# Nanobody design against a Mycobacterium tuberculosis AraC family ligand-binding domain

Target, an AraC family ligand binding domain-containing protein: MSENSHHRLATTSLTLPPGARIERHRHPSHQIVYPSAGAVSVTTHAGTWITPVNRAIWIPAGCWHQHKFHGHTQFHGVALDPQRYRGGPATPTVLAVNPLMRELIIACSVSYTHL

Starting nanobody: QVQLQESGGGLVQAGGSLRLSCAASGNIDNRNEIGWYRQAPGKEREFVAGIKRSGGTEYADSVKGRFTISRDNAKNTVYLQMNSLKPEDTAVYYCAVRERFRWLGGYIYYYWGQGTQVTVSS

Predicted structure:
């Protein structure tokens, strides 16, 4: 598809074994990281956060980060284009995830990966 | 579950050769790349070479022309032939199973070996 897609939201869902990791990287989109099972730790210049179920981490566009996965993890990622979504925190931030938000994140990330 | 075991490291004089092996126990998804990485003391772990099941290979610039990666699917083993070794190649060498993270770039590392020491003396 085109490199400048009209998607406002790109999502992914991964099943990861214990000890898996995503190496340190950055990208131009905002990212929300949510584990629906297991746990993920996210390390940035500002520290390390460990996010079990019912929590997510907001990672602002351009922020260097890495992920490590603890136990068998169901990872959900949501990417937001900063030019289309201009709100949100300027620094890495933990977000509370209530049961409705959890189900919306899962449904969006699974449905998109089947396109 | 996949376990990776490296072997073939050792001490060698500059200009010499070593062949590393990475034996995998268990099934590796054929979309995944098996590669070699190295970590010298005080430095970050760096990519050395990778090979896909299809046979496609990739090398770090620092080792091109000197190192050759290959695989034997029947033995579920990946090899790194290291020629014209330099003291700068001294490191612990690890194999890993990884996949390109197509969503936002980078690599997902699923499994790592324990490492094998390579020491190149002058």

The nanobody initially meets the target through CDR3. Tyr107 and Tyr109 pair backbone to backbone with target Glu23 and Arg21, while Phe101 and Ile108 cover target Leu14 and Ile22. Trp103 and Leu104 reach toward target Gln31 and Ala79, and Tyr110 and Tyr111 rest against target Pro17.

Nothing here is measured: all structures and binding effects come from computer prediction. Numbering runs sequentially along each chain, not by an antibody scheme. Each candidate is compared with the parent sequence, the best design up to that point, and edits are always on the nanobody.

## The CDR3 tip and its flanks

Relative to the parent sequence, F101N/W103R/I108V is predicted to bind worse. Trp103 lies across target Ala10–Thr12, Gln31 and Gly77–Ala79, hydrogen-bonding to the Ala10 backbone; arginine keeps only Thr12 and bonds to target Tyr112 instead. Asn101 makes little contact, while Val108 retains the isoleucine's partners. Lost nonpolar burial is a plausible cause.

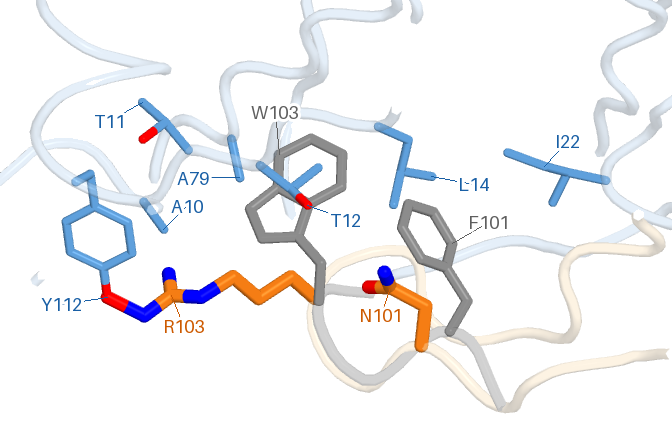
W103R and F101N near target Thr12, Leu14 and Tyr112, with old side chains gray, new ones orange and target residues blue. Only one of the repeated predictions is pictured each time, with dashes for its possible hydrogen bonds; only those that persist from model to model count as bonds in the text.

Under W103D, predicted affinity goes down. The small, charged aspartate only grazes target His7 and Ala10, the pose shifts, and nanobody Leu104 leaves target Gln31 and Ala79. In this parent sequence, the indole seems to steady the tip.

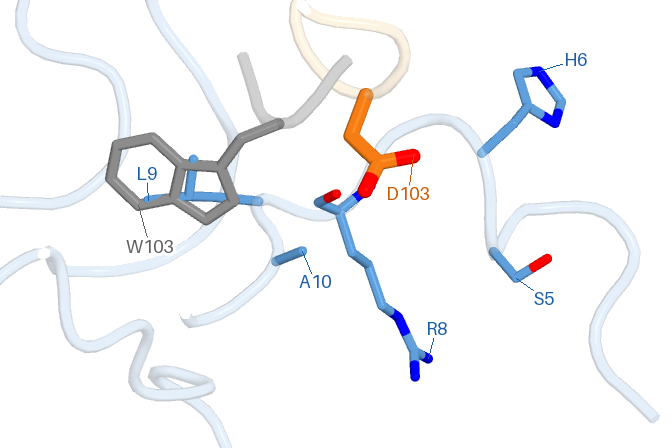
W103D near target Arg8, Leu9 and Ala10, with the old nanobody laid onto the new pose.

L104E/Y107T/Y111H is predicted to be strongly affinity-reducing. The edits alter residues touching target His27, Glu23 and Pro17, but the resulting placement is too uncertain to show which matters.

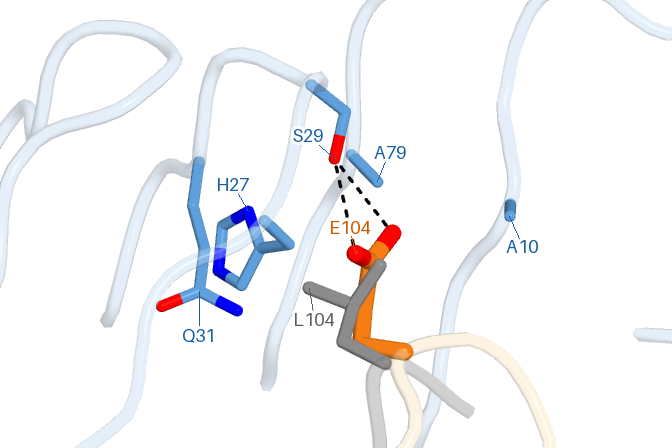
L104E with target His27, Gln31 and Ala79.

Edited by W103L/L104D/Y110S, the nanobody is expected to bind less strongly. Leu103 covers the tryptophan's surface without its hydrogen bond, Asp104 bonds to target His25, His27 and Gln31, and Ser110 keeps Pro17 but loses Leu16. The new polar contacts may not repay those losses and the cost of stripping water from a carboxylate.

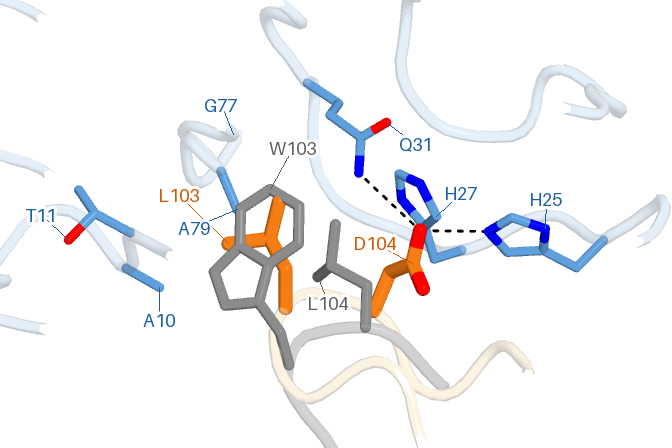
W103L and L104D with target Ala10, His25, His27 and Gln31.

Compared with the parent sequence, L104Y/Y107K/Y110I is modelled as binding far worse. It adds bulk at the tip and removes the rings at 107 and 110, but yields no reliable complex to explain the drop.

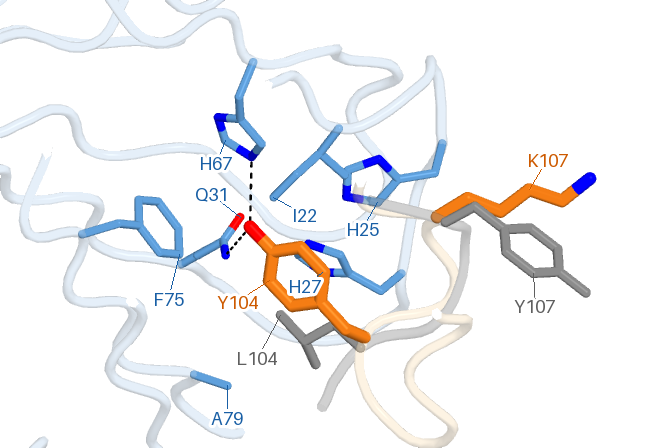
L104Y and Y107K with target Ile22, His25 and His27.

## The strand along target Arg21 and Glu23

Under Y109T, predicted affinity falls sharply. Tyr109 pairs with the target Arg21 backbone and leans its ring on Glu23. The threonine version cannot be placed with confidence, so the cause is unclear.

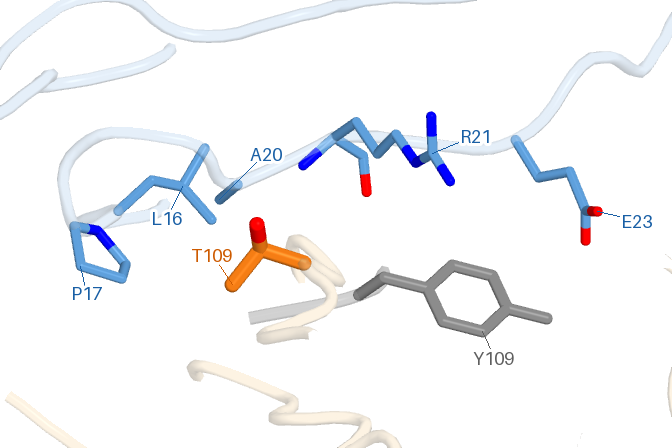
Y109T near target Arg21 and Glu23, with the variant laid onto the earlier pose.

Y107E/I108L/Y109R is computed to be roughly affinity-neutral, and the parent sequence stays. Glu107 and Arg109 preserve the backbone bonds to target Glu23 and Arg21, while Leu108 keeps Ile22 and trades Leu14 for Leu16. Main-chain pairing needs no particular side chain, which may explain the tolerance.

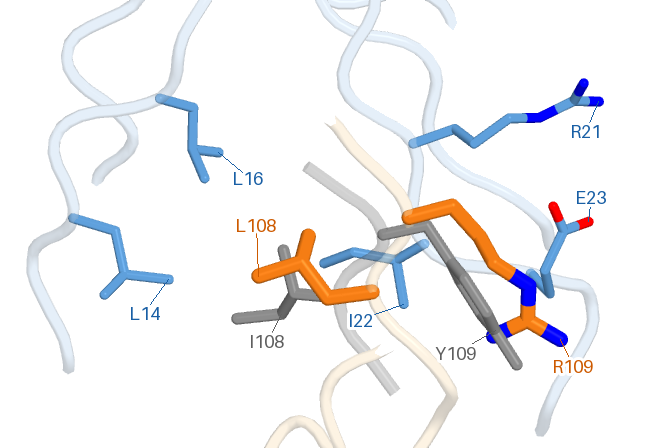
Y109R and I108L with target Leu16, Arg21, Ile22 and Glu23.

With F101N/I108V/Y109T, the nanobody is predicted to bind more strongly, and this candidate becomes the parent sequence. Asn101 merely brushes target Leu14, Val108 keeps Ile22, and Thr109 holds the Arg21 backbone bond while releasing Glu23. Nanobody Leu104 leaves its original partners, but the framework joins in: Tyr37 hydrogen-bonds to target Glu23 and Arg45 lies against target Arg21. Smaller side chains may let the framework approach. Each edit appeared earlier in a poorer candidate, so the credit goes to the combination.

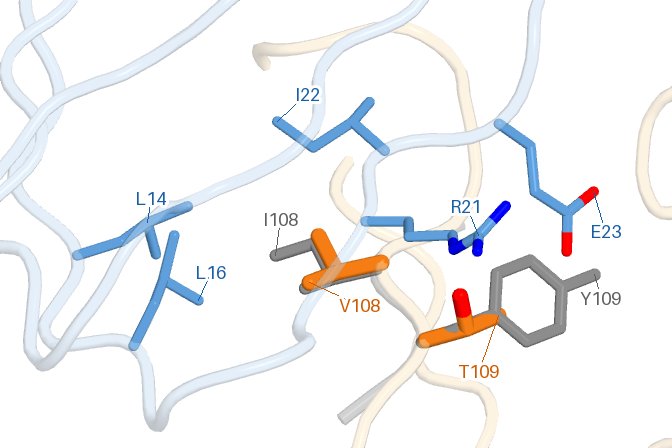
I108V and Y109T with target Arg21, Ile22 and Glu23.

## CDR3 across target residues 9 to 23

Relative to this parent sequence, R100Y/W103R/T109Y is predicted to bind worse. Position 100 makes no lasting contact either way, and Arg103 replaces the indole's broad coverage with a bond to the target Thr11 backbone. Tyr109 bonds to target Glu23, but the framework contacts disappear. Either loss could contribute.

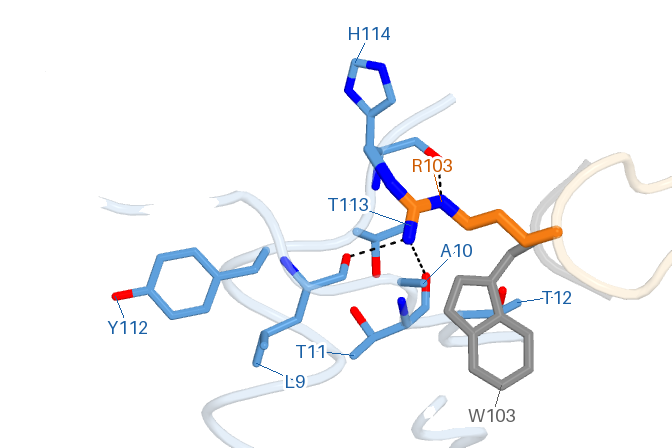
W103R with target Ala10, Thr11 and Thr12.

Under W103D, predicted affinity drops steeply. Without the tryptophan spanning target Leu9–Thr12 and Gly77–Ala79, no dependable pose emerges. This parent sequence apparently still relies on the ring.

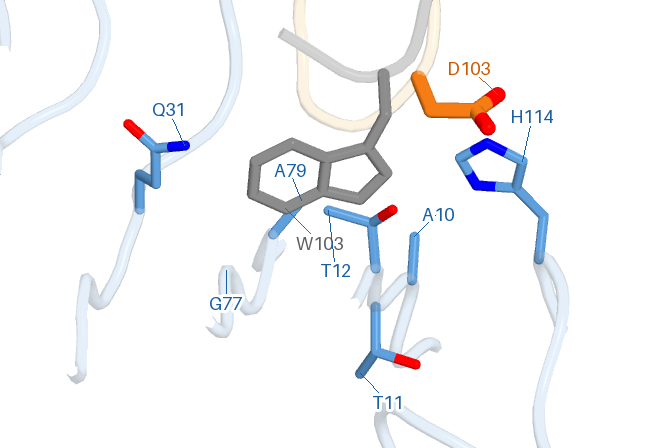
W103D with target Ala10, Thr12, Gln31 and Ala79.

N101W is predicted to be strongly affinity-reducing. Asn101 only skims target Leu14, and tryptophan leaves the complex poorly defined. The indole may be too large here, though no contacts confirm this.

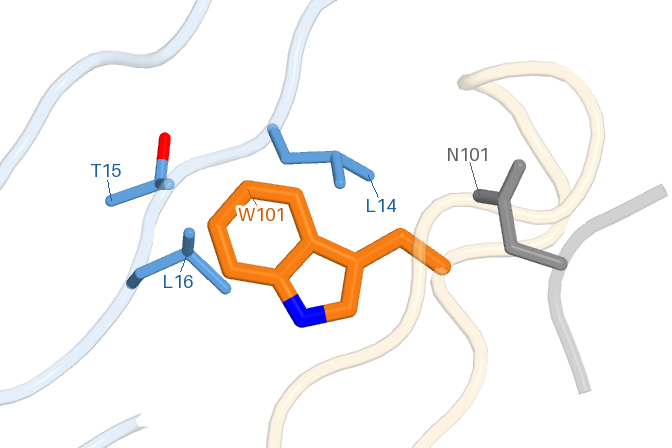
N101W near target Leu14, Thr15 and Leu16, with the variant laid onto the earlier pose.

Edited by W103M/V108W/T109V, the nanobody is expected to bind much less strongly. The edits remove the indole at 103, add one beside target Ile22 and take away the hydroxyl at 109. The pose is too uncertain to separate their effects.

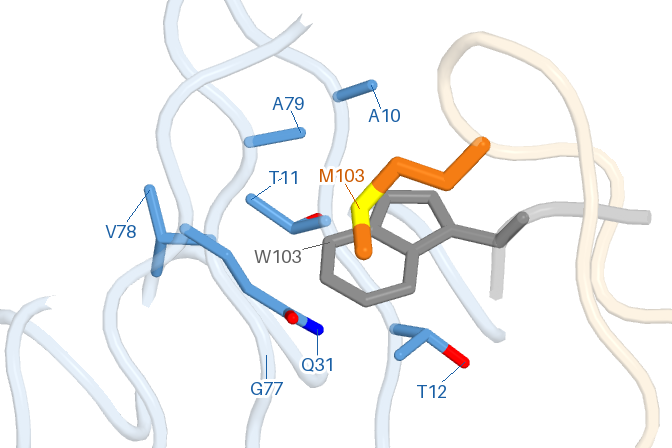
W103M with target Ala10, Thr12, Gln31 and Ala79.

Compared with the parent sequence, Y110H is modelled as binding worse. Tyr110 sits against target Pro17, whereas histidine only grazes Leu16, Pro17 and Ala20. The smaller, more polar ring probably covers this nonpolar patch less well.

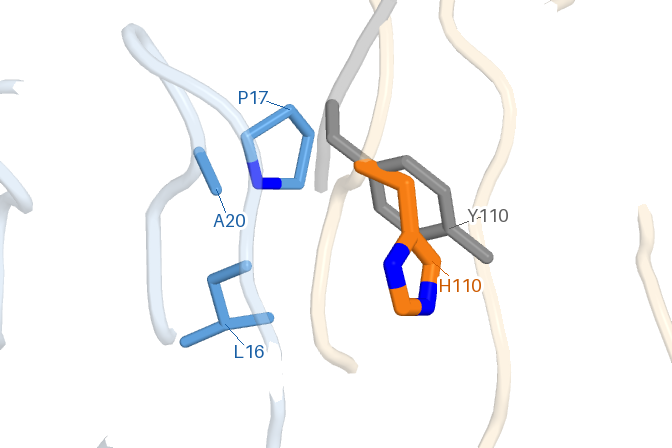
Y110H with target Leu16, Pro17 and Ala20.

## Around target Glu23 and His25

Under G106V, predicted affinity goes up, and the edit is carried forward. Gly106 has no stable contact, while valine reaches target His25. It adds nonpolar surface and may also stiffen the loop, since valine allows fewer backbone conformations than glycine.

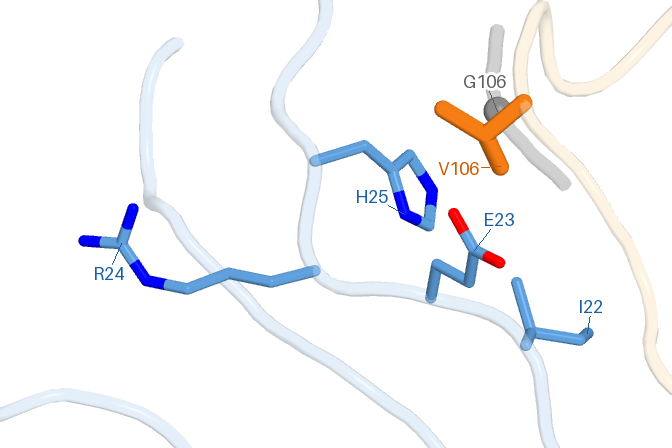
G106V with target Glu23, Arg24 and His25.

T109Y is predicted to be strongly affinity-reducing. Tyrosine keeps the main-chain pairing with target Arg21 and touches Glu23, but loses threonine's additional bond to the Arg21 backbone. Also gone are nanobody Tyr37's hydrogen bond and Arg98's salt bridge to Glu23, and Arg45's contact with Arg21. The ring that suited the starting design probably obstructs these partners in the current arrangement.

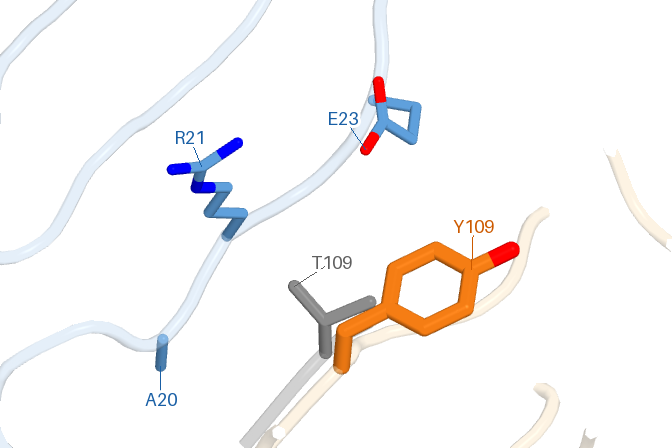
T109Y with target Ala20, Arg21 and Glu23.

## From target Ala10 to Glu23

With W103D, the nanobody is predicted to bind more strongly, giving a new parent sequence. Aspartate gives up target Gln31 and Gly77–Ala79 but pairs backbone to backbone with Ala10 and hydrogen-bonds to Thr12. Nanobody Leu104 gains target Thr12, and Val106 gains Glu23. This candidate differs from the previous W103D candidate only by Val106, which may hold the loop where aspartate can form these bonds.

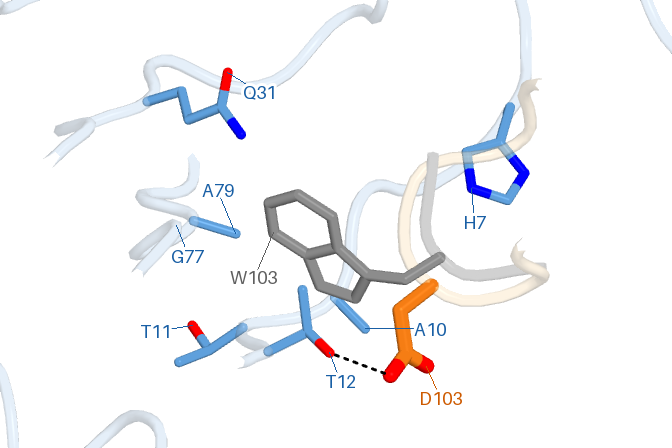
W103D with target Ala10, Thr11 and Thr12.

Relative to the parent sequence, L104W is predicted to bind far worse. Leu104 fits against target Thr12 and Ile22. Tryptophan keeps both, reaches Phe75 and bonds to the Ala10 backbone, but nanobody Asp103 loses its bonds to Ala10 and Thr12. The larger residue seems to gain contacts at its neighbor's expense.

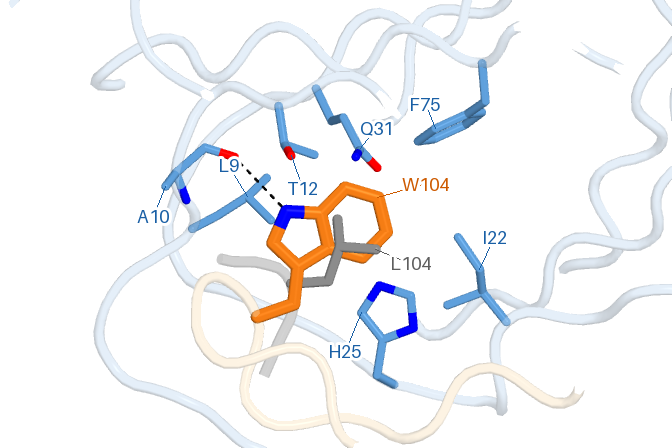
L104W with target Ala10, Thr12, Ile22 and Phe75.

Under Y107F, predicted affinity holds about steady, and the parent sequence is retained. Both residues pair with the target Glu23 backbone and lie against that residue, so the hydroxyl appears dispensable.

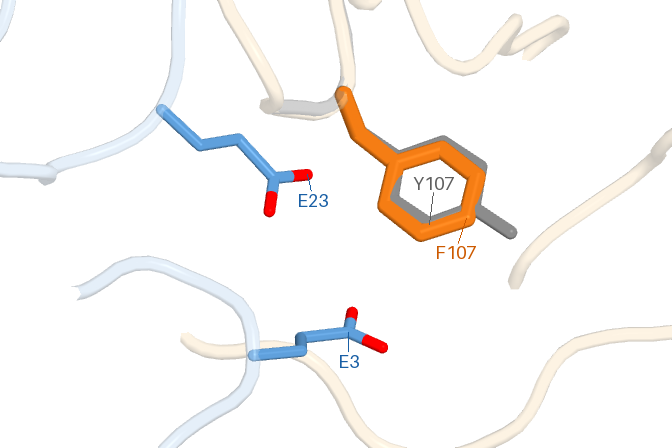
Y107F with target Glu3 and Glu23.

V108W is computed to be strongly affinity-reducing. Val108 rests on target Ile22, whereas tryptophan ends up in a different pose, against Leu9, Ala10, Ser29 and Ala79–Asp81. The space beside Ile22 probably cannot hold an indole.

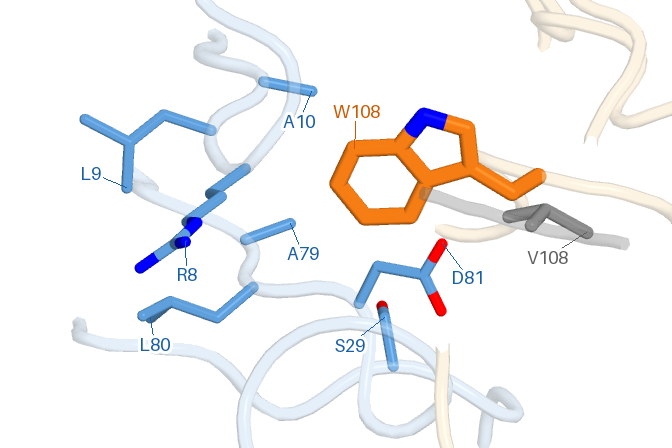
V108W near target Leu9, Ser29 and Leu80, with the old nanobody laid onto the new pose.

## The resulting interface

The best design carries F101N/W103D/G106V/I108V/Y109T. It has a confidently modelled interface and is predicted to bind far better than the start.

Final nanobody: QVQLQESGGGLVQAGGSLRLSCAASGNIDNRNEIGWYRQAPGKEREFVAGIKRSGGTEYADSVKGRFTISRDNAKNTVYLQMNSLKPEDTAVYYCAVRERNRDLGVYVTYYWGQGTQVTVSS

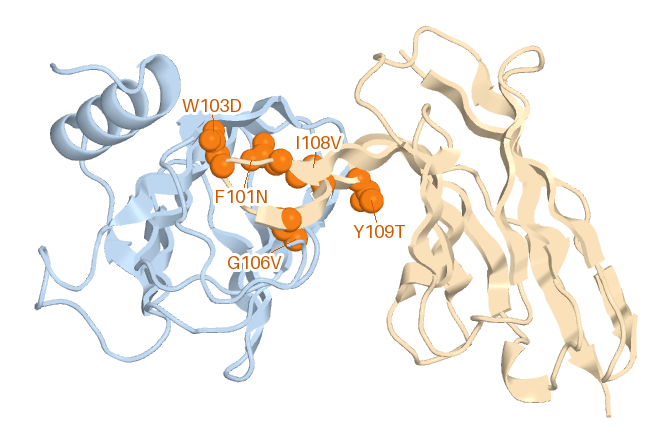
The whole final complex, with the target pale blue, the nanobody pale orange and side chains that differ from the start as orange spheres.

## What this target wants from a binder

The predictions favor a CDR3 that pairs with the target backbone at Arg21 and Glu23 through positions 109 and 107, with the framework close alongside. Nanobody Tyr37 hydrogen-bonds to target Glu23, Glu44 forms a salt bridge with Lys68, Trp112 bonds to the Gly19 backbone, and Arg45 lies against Arg21 despite their like charges. Threonine at 109 suits this arrangement, though it is favored only in designs that also carry Asn101 and Val108.

Modest aliphatic side chains are preferred along the loop: leucine at 104 against target Thr12 and Ile22, valine at 106 against Glu23 and His25, and valine at 108 against Ile22. Tyrosine or phenylalanine serves at 107, and tyrosines at 110 and 111 cover target Pro17. Position 103 depends on context, favoring tryptophan while 106 is glycine and aspartate, bonded to target Ala10 and Thr12, once Val106 is present.

The predictions argue against tryptophan at 101, 104 or 108, histidine at 110, and tyrosine at 109 once the framework is engaged.